# Nanobody substitutions against a bacterial S4 domain protein

The target, a bacterial RNA-binding S4 domain-containing protein: MAKVFQLAREDIRLDALLKEAGIASSGGEAKHLIQSGQVRVDGAVELRRSTRLGPGMTVRVGPHELRLAGPPASPTP

The starting nanobody: QVQLQESGGGLVQPGGSLRLSCAASGTGASLKAAGWYRQAPGKERELVASIGGNGGTYYAESVEGRFTISRDNVKNTLYLQMNSLKPEDTAMYYCRDYTRDSWGQGTQVTVSS

Modelled complex:
């Protein structure tokens, strides 16, 4: 089941994504998931916790699948 | 190392079209997740469109329906087709490779009557 993750900015680190999506409860858990080969970005295993992700990309970790959406349009002042 | 080179910018009348290209070169120059950004004078750089490694696309609201991002995996080239151009689209346009966090030098697009 793919879930849309709305980015707050134009990119995000992979480890931060896992934390903000609630998949990892800590930076250490995010690091472990990534470095143990459990995370796929656009279908390929990603081992670098600092990898930048942008809108249009998909991340899969176990049963979780996230599709990254762009930041919302800025409210006009 | 990956080198990114944008081209296709220029001066165009409102309502006109341009196609920007971003060619990737260098060892391991295989474009996957990539995007186009722009920066107008006095403004912050903003994301215009992006494409994921598996083909998922994103467009900023201000350009959706007018711009189309695409990628040629054989040529390792990213494209931005810009139609129905408006003066507000005037900016320096930059290519970004998300995989290597690399940026091009930029190509100027000027939309003026």
């Amino acid at each position: 089941m793919a879930k849309v993750f709305q980015l707050a900015r134009e990119d995000i680190r992979l480890d931060a994504l896992l934390k903000e999506a609630g998949i990892a409860s800590s930076g250490g858990e995010a690091k472990h998931l990534i470095q143990s080969g459990q995370v796929r970005v656009d279908g390929a295993v990603e081992l670098r916790r600092s990898t930048r992700l942008g809108p249009g990309m998909t991340v899969r970790v176990g049963p979780h699948e996230l599709r990254l959406a762009g930041p919302p349009a800025s409210p006009t002042p | 190392q990956v080198q990114l080179q944008e081209s296709g910018g220029g001066l165009v009348q409102p309502g006109g079209s341009l196609r920007l290209s971003c060619a990737a070169s260098g060892t391991g120059a295989s474009l996957k997740a990539a995007g186009w950004y722009r920066q107008a004078p006095g403004k912050e750089r903003e994301l215009v469109a992006s494409i994921g490694g598996n083909g998922g696309t994103y467009y900023a609201e201000s350009v959706e329906g007018r711009f189309t991002i695409s990628r040629d995996n054989v040529k390792n080239t990213l494209y931005l087709q810009m139609n129905s151009l408006k003066p507000e689209d005037t900016a320096m346009y930059y290519c970004r490779d998300y995989t290597r966090d690399s940026w091009g030098q930029g190509t100027q697009v000027t939309v003026s009557s």

Both chains are numbered sequentially, without an antibody scheme. All structures and outcomes here are computed predictions, plausible but untested by experiment.

The site is mostly loops. Nanobody CDR1 meets target Met57, CDR2 meets Asp42, Pro55 and Gly70, CDR3 meets Asp11 and Gly54, and the framework touches Glu10 and Pro55. Each mutant is compared with the parent sequence, the best design so far.

## Ser50 to Met, Gly56 to Asp, Tyr58 to Val

What do these three CDR2 substitutions do? Predicted affinity decreases. In the parent, Ser50 hydrogen-bonds to the backbone of target Pro55, Tyr58 rests against Pro55 and Gly70, and nanobody Gly56 grazes the target. Losing the hydroxyl or the ring could matter, but the mutant has no reliable pose to inspect.

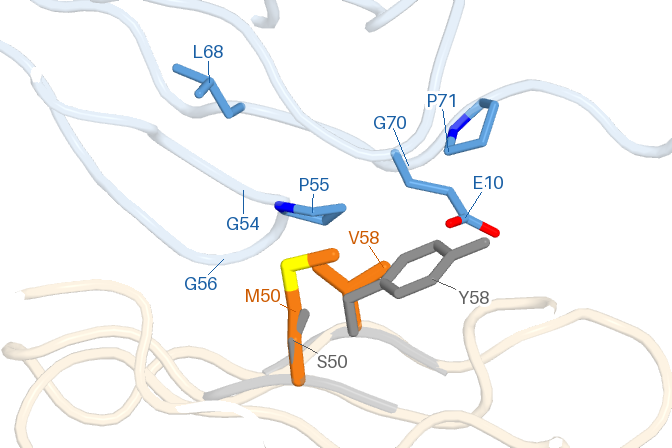
Tyr58 to Val and Ser50 to Met, overlaid on the parent's pose near target Pro55 and Gly70, with old side chains gray, new ones orange and target residues blue. Here and below, any dashes link polar atoms that lie close in one sampled model; the discussion ignores those that don't recur across predictions.

## Gly53 to Glu, Gly56 to Ser, Tyr58 to Glu

How does a more acidic CDR2 fare? Computed binding goes down, and the pose is uncertain. Gly53 makes a backbone hydrogen bond to target Asp42, so glutamate here may be repelled. Tyr58's ring is also lost again, leaving the cause unresolved.

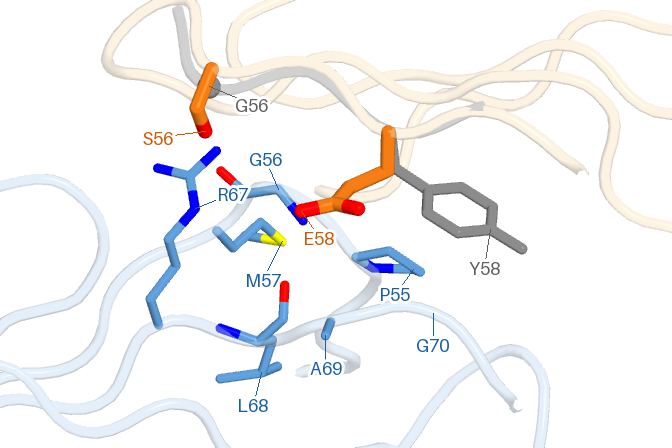
Tyr58 to Glu and Gly56 to Ser, overlaid on the parent's pose near target Pro55, Gly56 and Gly70.

## Ala33 to Arg, Ser50 to Leu, Gly52 to Ser

What happens when three small residues grow? Predicted binding is improved, and this mutant becomes the parent sequence.

In CDR1, Ala33 touches only target Met57. Arg33 keeps that contact, reaches Val41, forms a salt bridge with Glu46 and hydrogen-bonds to Thr51 and the Arg52 backbone. In CDR2, Leu50 trades serine's hydrogen bond for nonpolar packing on target Gly54, Pro55 and Met57. Ser52, like the glycine, touches only lightly.

The pose also shifts. Nanobody Tyr58 leaves target Gly70, Tyr98 moves from Gly54 to pack and pair backbones with Arg52, and the Thr99 backbone bonds to Thr51. No single substitution can take the credit.

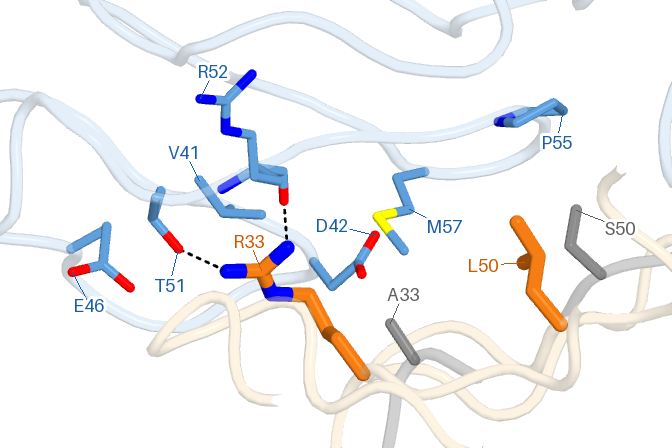
Ala33 to Arg and Ser50 to Leu, with target Val41, Glu46, Thr51, Arg52, Pro55 and Met57.

## Arg100 to Trp

What does an aromatic ring do at this CDR3 position? Predicted affinity decreases. Arg100 lies against target Arg48 despite their like charges. Tryptophan keeps the packing and removes the apparent repulsion, so the contacts do not explain the loss.

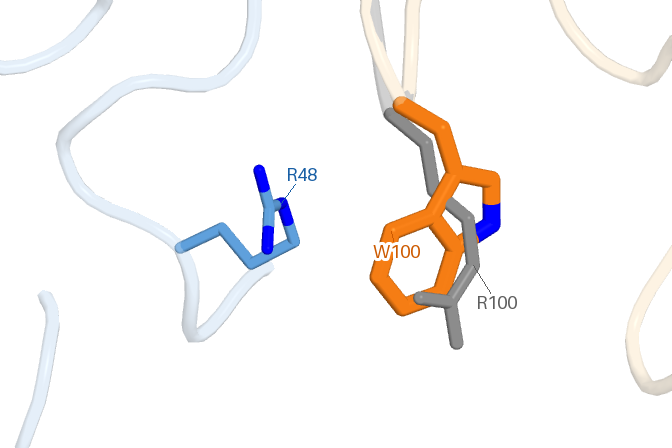
Arg100 to Trp beside target Arg48.

## Arg33 to Val, Asn54 to Asp, Tyr98 to Phe

What follows from one substitution in each CDR? Predicted binding is sharply reduced, with no dependable pose. Valine cannot supply Arg33's salt bridge or side-chain hydrogen bonds. Asp54 also brings negative charge near target Asp42, and Phe98 lacks tyrosine's hydroxyl, so any of the three may contribute.

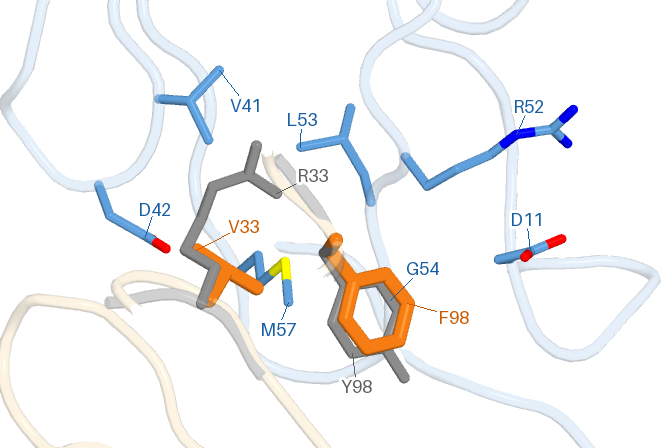
Arg33 to Val and Tyr98 to Phe, overlaid on the parent's pose near target Val41, Arg52 and Met57.

## Tyr98 to Ala

How does trimming this CDR3 side chain affect the complex? It is predicted to destabilize it greatly, leaving the pose unsettled. Tyr98 packs against target Arg52 and Met57 while its backbone bonds to Thr51 and Arg52. Alanine could still make backbone bonds, which suggests that the ring itself matters.

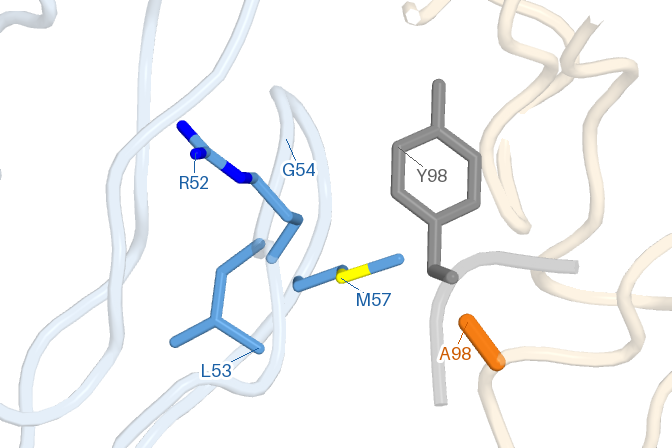
Tyr98 to Ala, with target Arg52, Leu53, Gly54 and Met57.

## Asp101 to Ile

What if this CDR3 acid becomes hydrophobic? Computed binding goes down steeply, and no clear pose emerges. Asp101 contacts target Arg52 and forms a salt bridge with it, a pairing that uncharged isoleucine cannot offer.

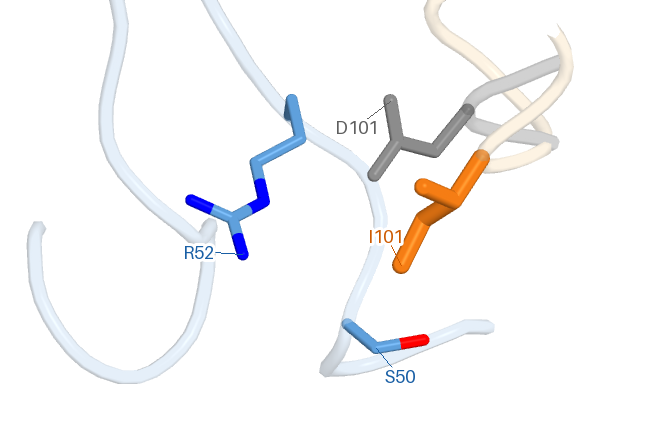
Asp101 to Ile near target Ser50 and Arg52.

## Asp101 to Trp

And with an aromatic residue there? Predicted affinity again decreases greatly, without a reliable pose. Tryptophan can stack on arginine in principle, but two different uncharged replacements now suggest that target Arg52 favors the small carboxylate.

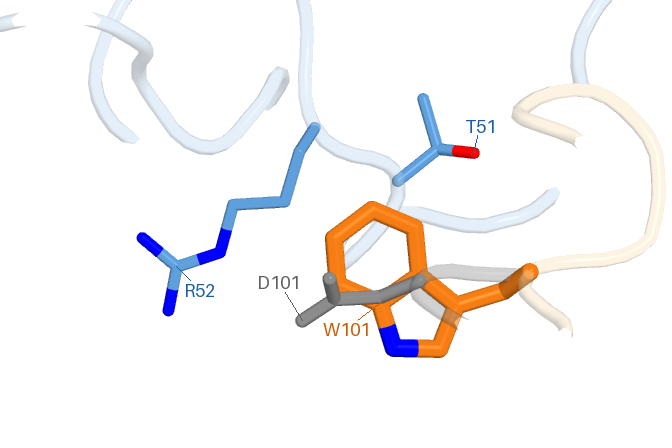
Asp101 to Trp near target Thr51 and Arg52.

## Gly56 to Tyr

What does a large side chain do at this CDR2 position? It is predicted to stabilize the complex greatly, and the mutant becomes the parent sequence. The nanobody's glycine has no steady contact, whereas Tyr56 packs on target Gly56. A target glycine leaves its backbone exposed, plausibly offering a flat surface for the ring.

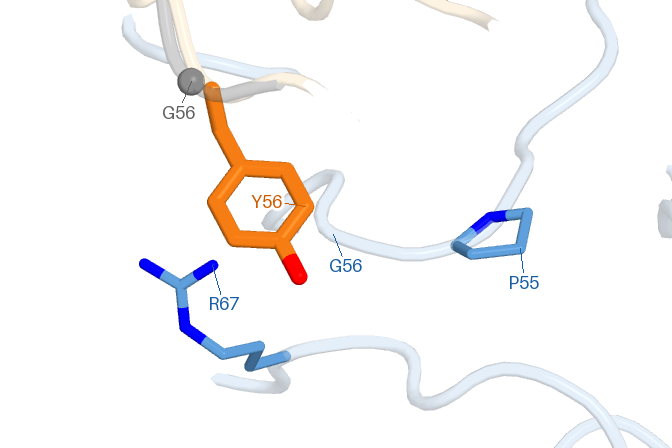
Nanobody Gly56 to Tyr, with target Pro55, Gly56 and Arg67.

## Ser52 to Asn, Gly53 to Arg, Asp101 to Glu

How do three longer polar residues fare? Predicted binding is greatly reduced, and the pose is unresolved. In the parent, Ser52 rests on target Met57, Gly53 bonds to Asp42 and Asp101 pairs with Arg52. Both new charges look complementary, so crowding or altered geometry may be responsible.

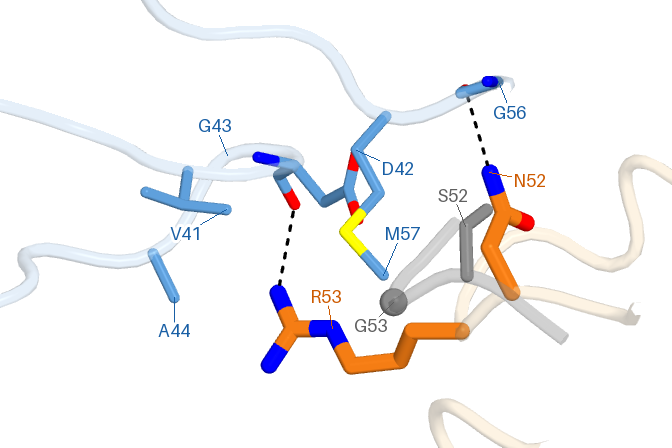
Ser52 to Asn and Gly53 to Arg near target Val41, Asp42 and Met57.

## Arg96 to Leu

What happens when this CDR3 residue loses its charge? Computed binding goes down sharply. Arg96 forms a salt bridge with target Asp11 and packs against the like-charged Arg52. Leucine loses the bridge and only brushes Arg52.

Packing also disappears between nanobody Leu50 and target Met57, Arg100 and Arg48, and Asp101 and Arg52. Arg96 therefore seems to help seat the wider interface.

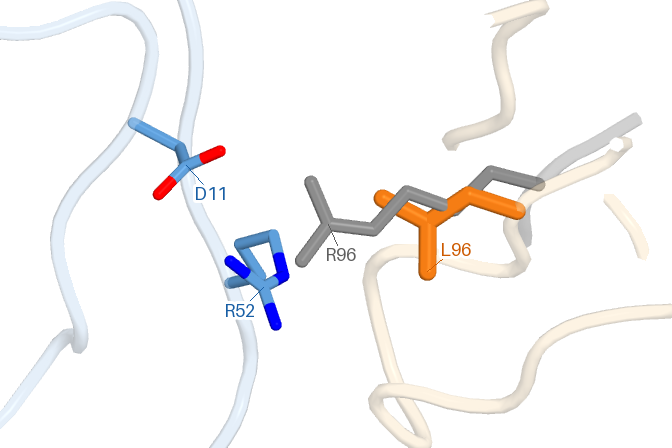
Arg96 to Leu, with target Asp11 and Arg52.

## Tyr56 to Asn, Arg96 to Ala, Thr99 to Ala

What do three smaller side chains do? Predicted affinity decreases steeply, with no trustworthy pose. The mutant gives up both the ring on target Gly56 and the bridge to Asp11, each favored by earlier single substitutions. Thr99 bonds to target Thr51 through its backbone, and its side chain's role remains unclear.

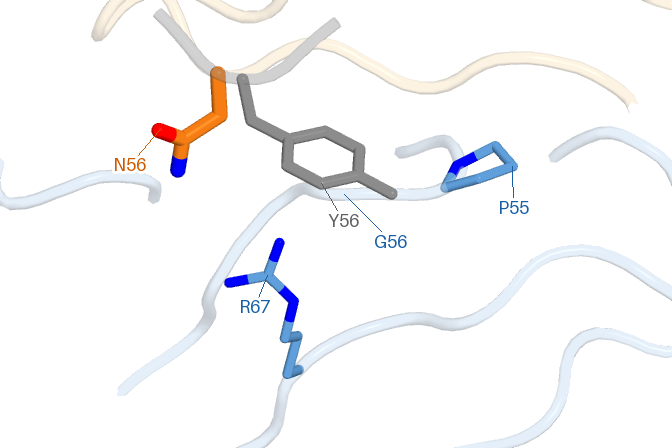
Tyr56 to Asn near target Pro55, Gly56 and Arg67.

## Leu50 to Trp

How does extra bulk fare at this CDR2 position? It is predicted to destabilize the complex severely, and the pose is uncertain. Leu50 already sits against target Gly54, Pro55 and Met57, where a rigid double ring probably lacks room.

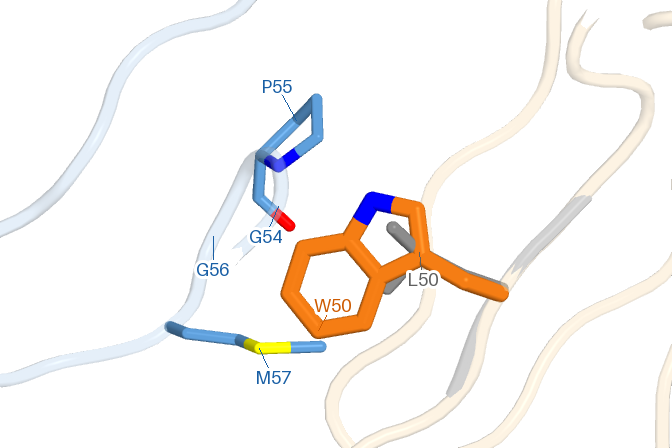
Leu50 to Trp, overlaid on the parent's pose near target Gly54, Pro55 and Met57.

## Ser52 to Leu

What if this CDR2 serine becomes hydrophobic? Predicted binding is much reduced, with no settled pose. Ser52 lies against target Met57, a chemically reasonable partner for leucine. Size is the likelier problem, consistent with the earlier mutant containing Asn52.

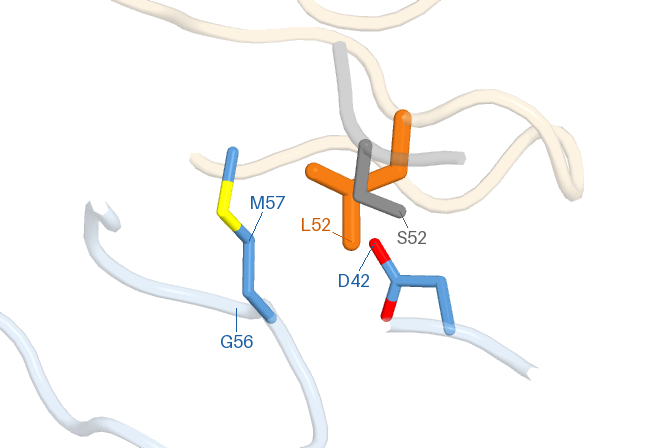
Ser52 to Leu near target Asp42, Gly56 and Met57.

## Leu50 to Lys

What does a positive charge do here? Computed binding goes down greatly, and no convincing pose remains. Leu50 covers a largely nonpolar patch around target Pro55 and Met57, where burying lysine's charge would probably be costly.

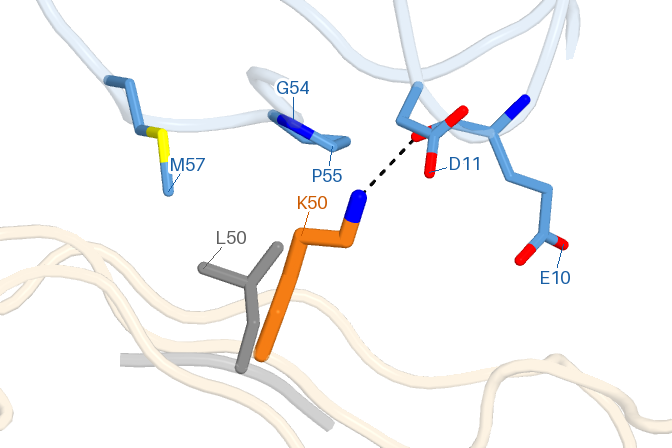
Leu50 to Lys, with target Glu10, Asp11, Pro55 and Met57.

## Ser52 to Glu, Asn54 to Arg, Tyr58 to Ile

How does this reworked CDR2 fare? Predicted affinity decreases sharply, and the pose is indeterminate. Glu52 adds bulk and charge beside target Met57, Ile58 removes the ring on Pro55, and Arg54 replaces a residue that only skims Asp42 and Thr58. Their effects cannot be separated.

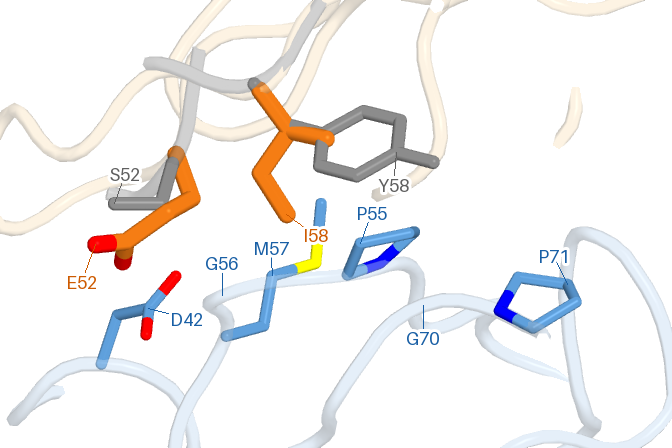
Tyr58 to Ile and Ser52 to Glu, overlaid on the parent's pose near target Asp42, Pro55 and Met57.

## What this target wants from a binder

The best design carries Ala33 to Arg, Ser50 to Leu, Gly52 to Ser and Gly56 to Tyr. Its predicted binding is greatly improved over the start, and its interface is modelled with confidence.

Its sequence: QVQLQESGGGLVQPGGSLRLSCAASGTGASLKRAGWYRQAPGKERELVALISGNGYTYYAESVEGRFTISRDNVKNTLYLQMNSLKPEDTAMYYCRDYTRDSWGQGTQVTVSS

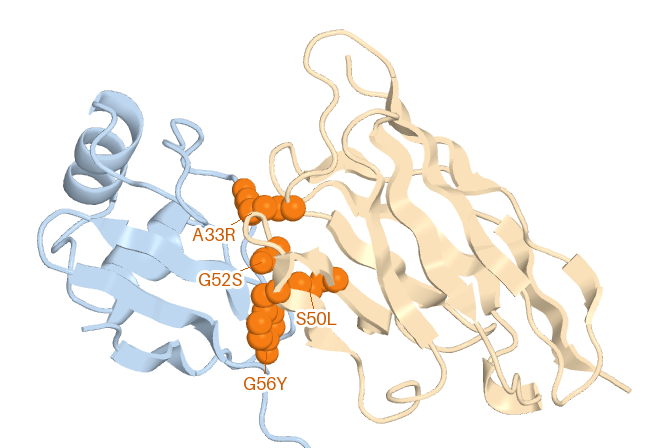
The final complex, with the target pale blue, the nanobody pale orange and side chains that differ from the start as orange spheres.

The predictions favor three charge pairs: nanobody Arg96 with target Asp11, Asp101 with Arg52, and Arg33 with Glu46, though Arg33 is never changed alone. They also favor tyrosine rings at nanobody position 56, against target Gly56, and at 98, against Arg52, Leu53 and Met57.

Around target Pro55 and Met57, they favor a medium hydrophobic residue at nanobody position 50 and a small one at 52. Arg100 is preferred to tryptophan despite the neighboring target Arg48. Gly53 and Tyr58 seem worth keeping, although that evidence comes only from combined substitutions.

The changes to avoid, on these predictions, are great bulk or positive charge at 50, larger residues at 52, loss of the rings at 56 or 98, and loss of charge at 96 or 101.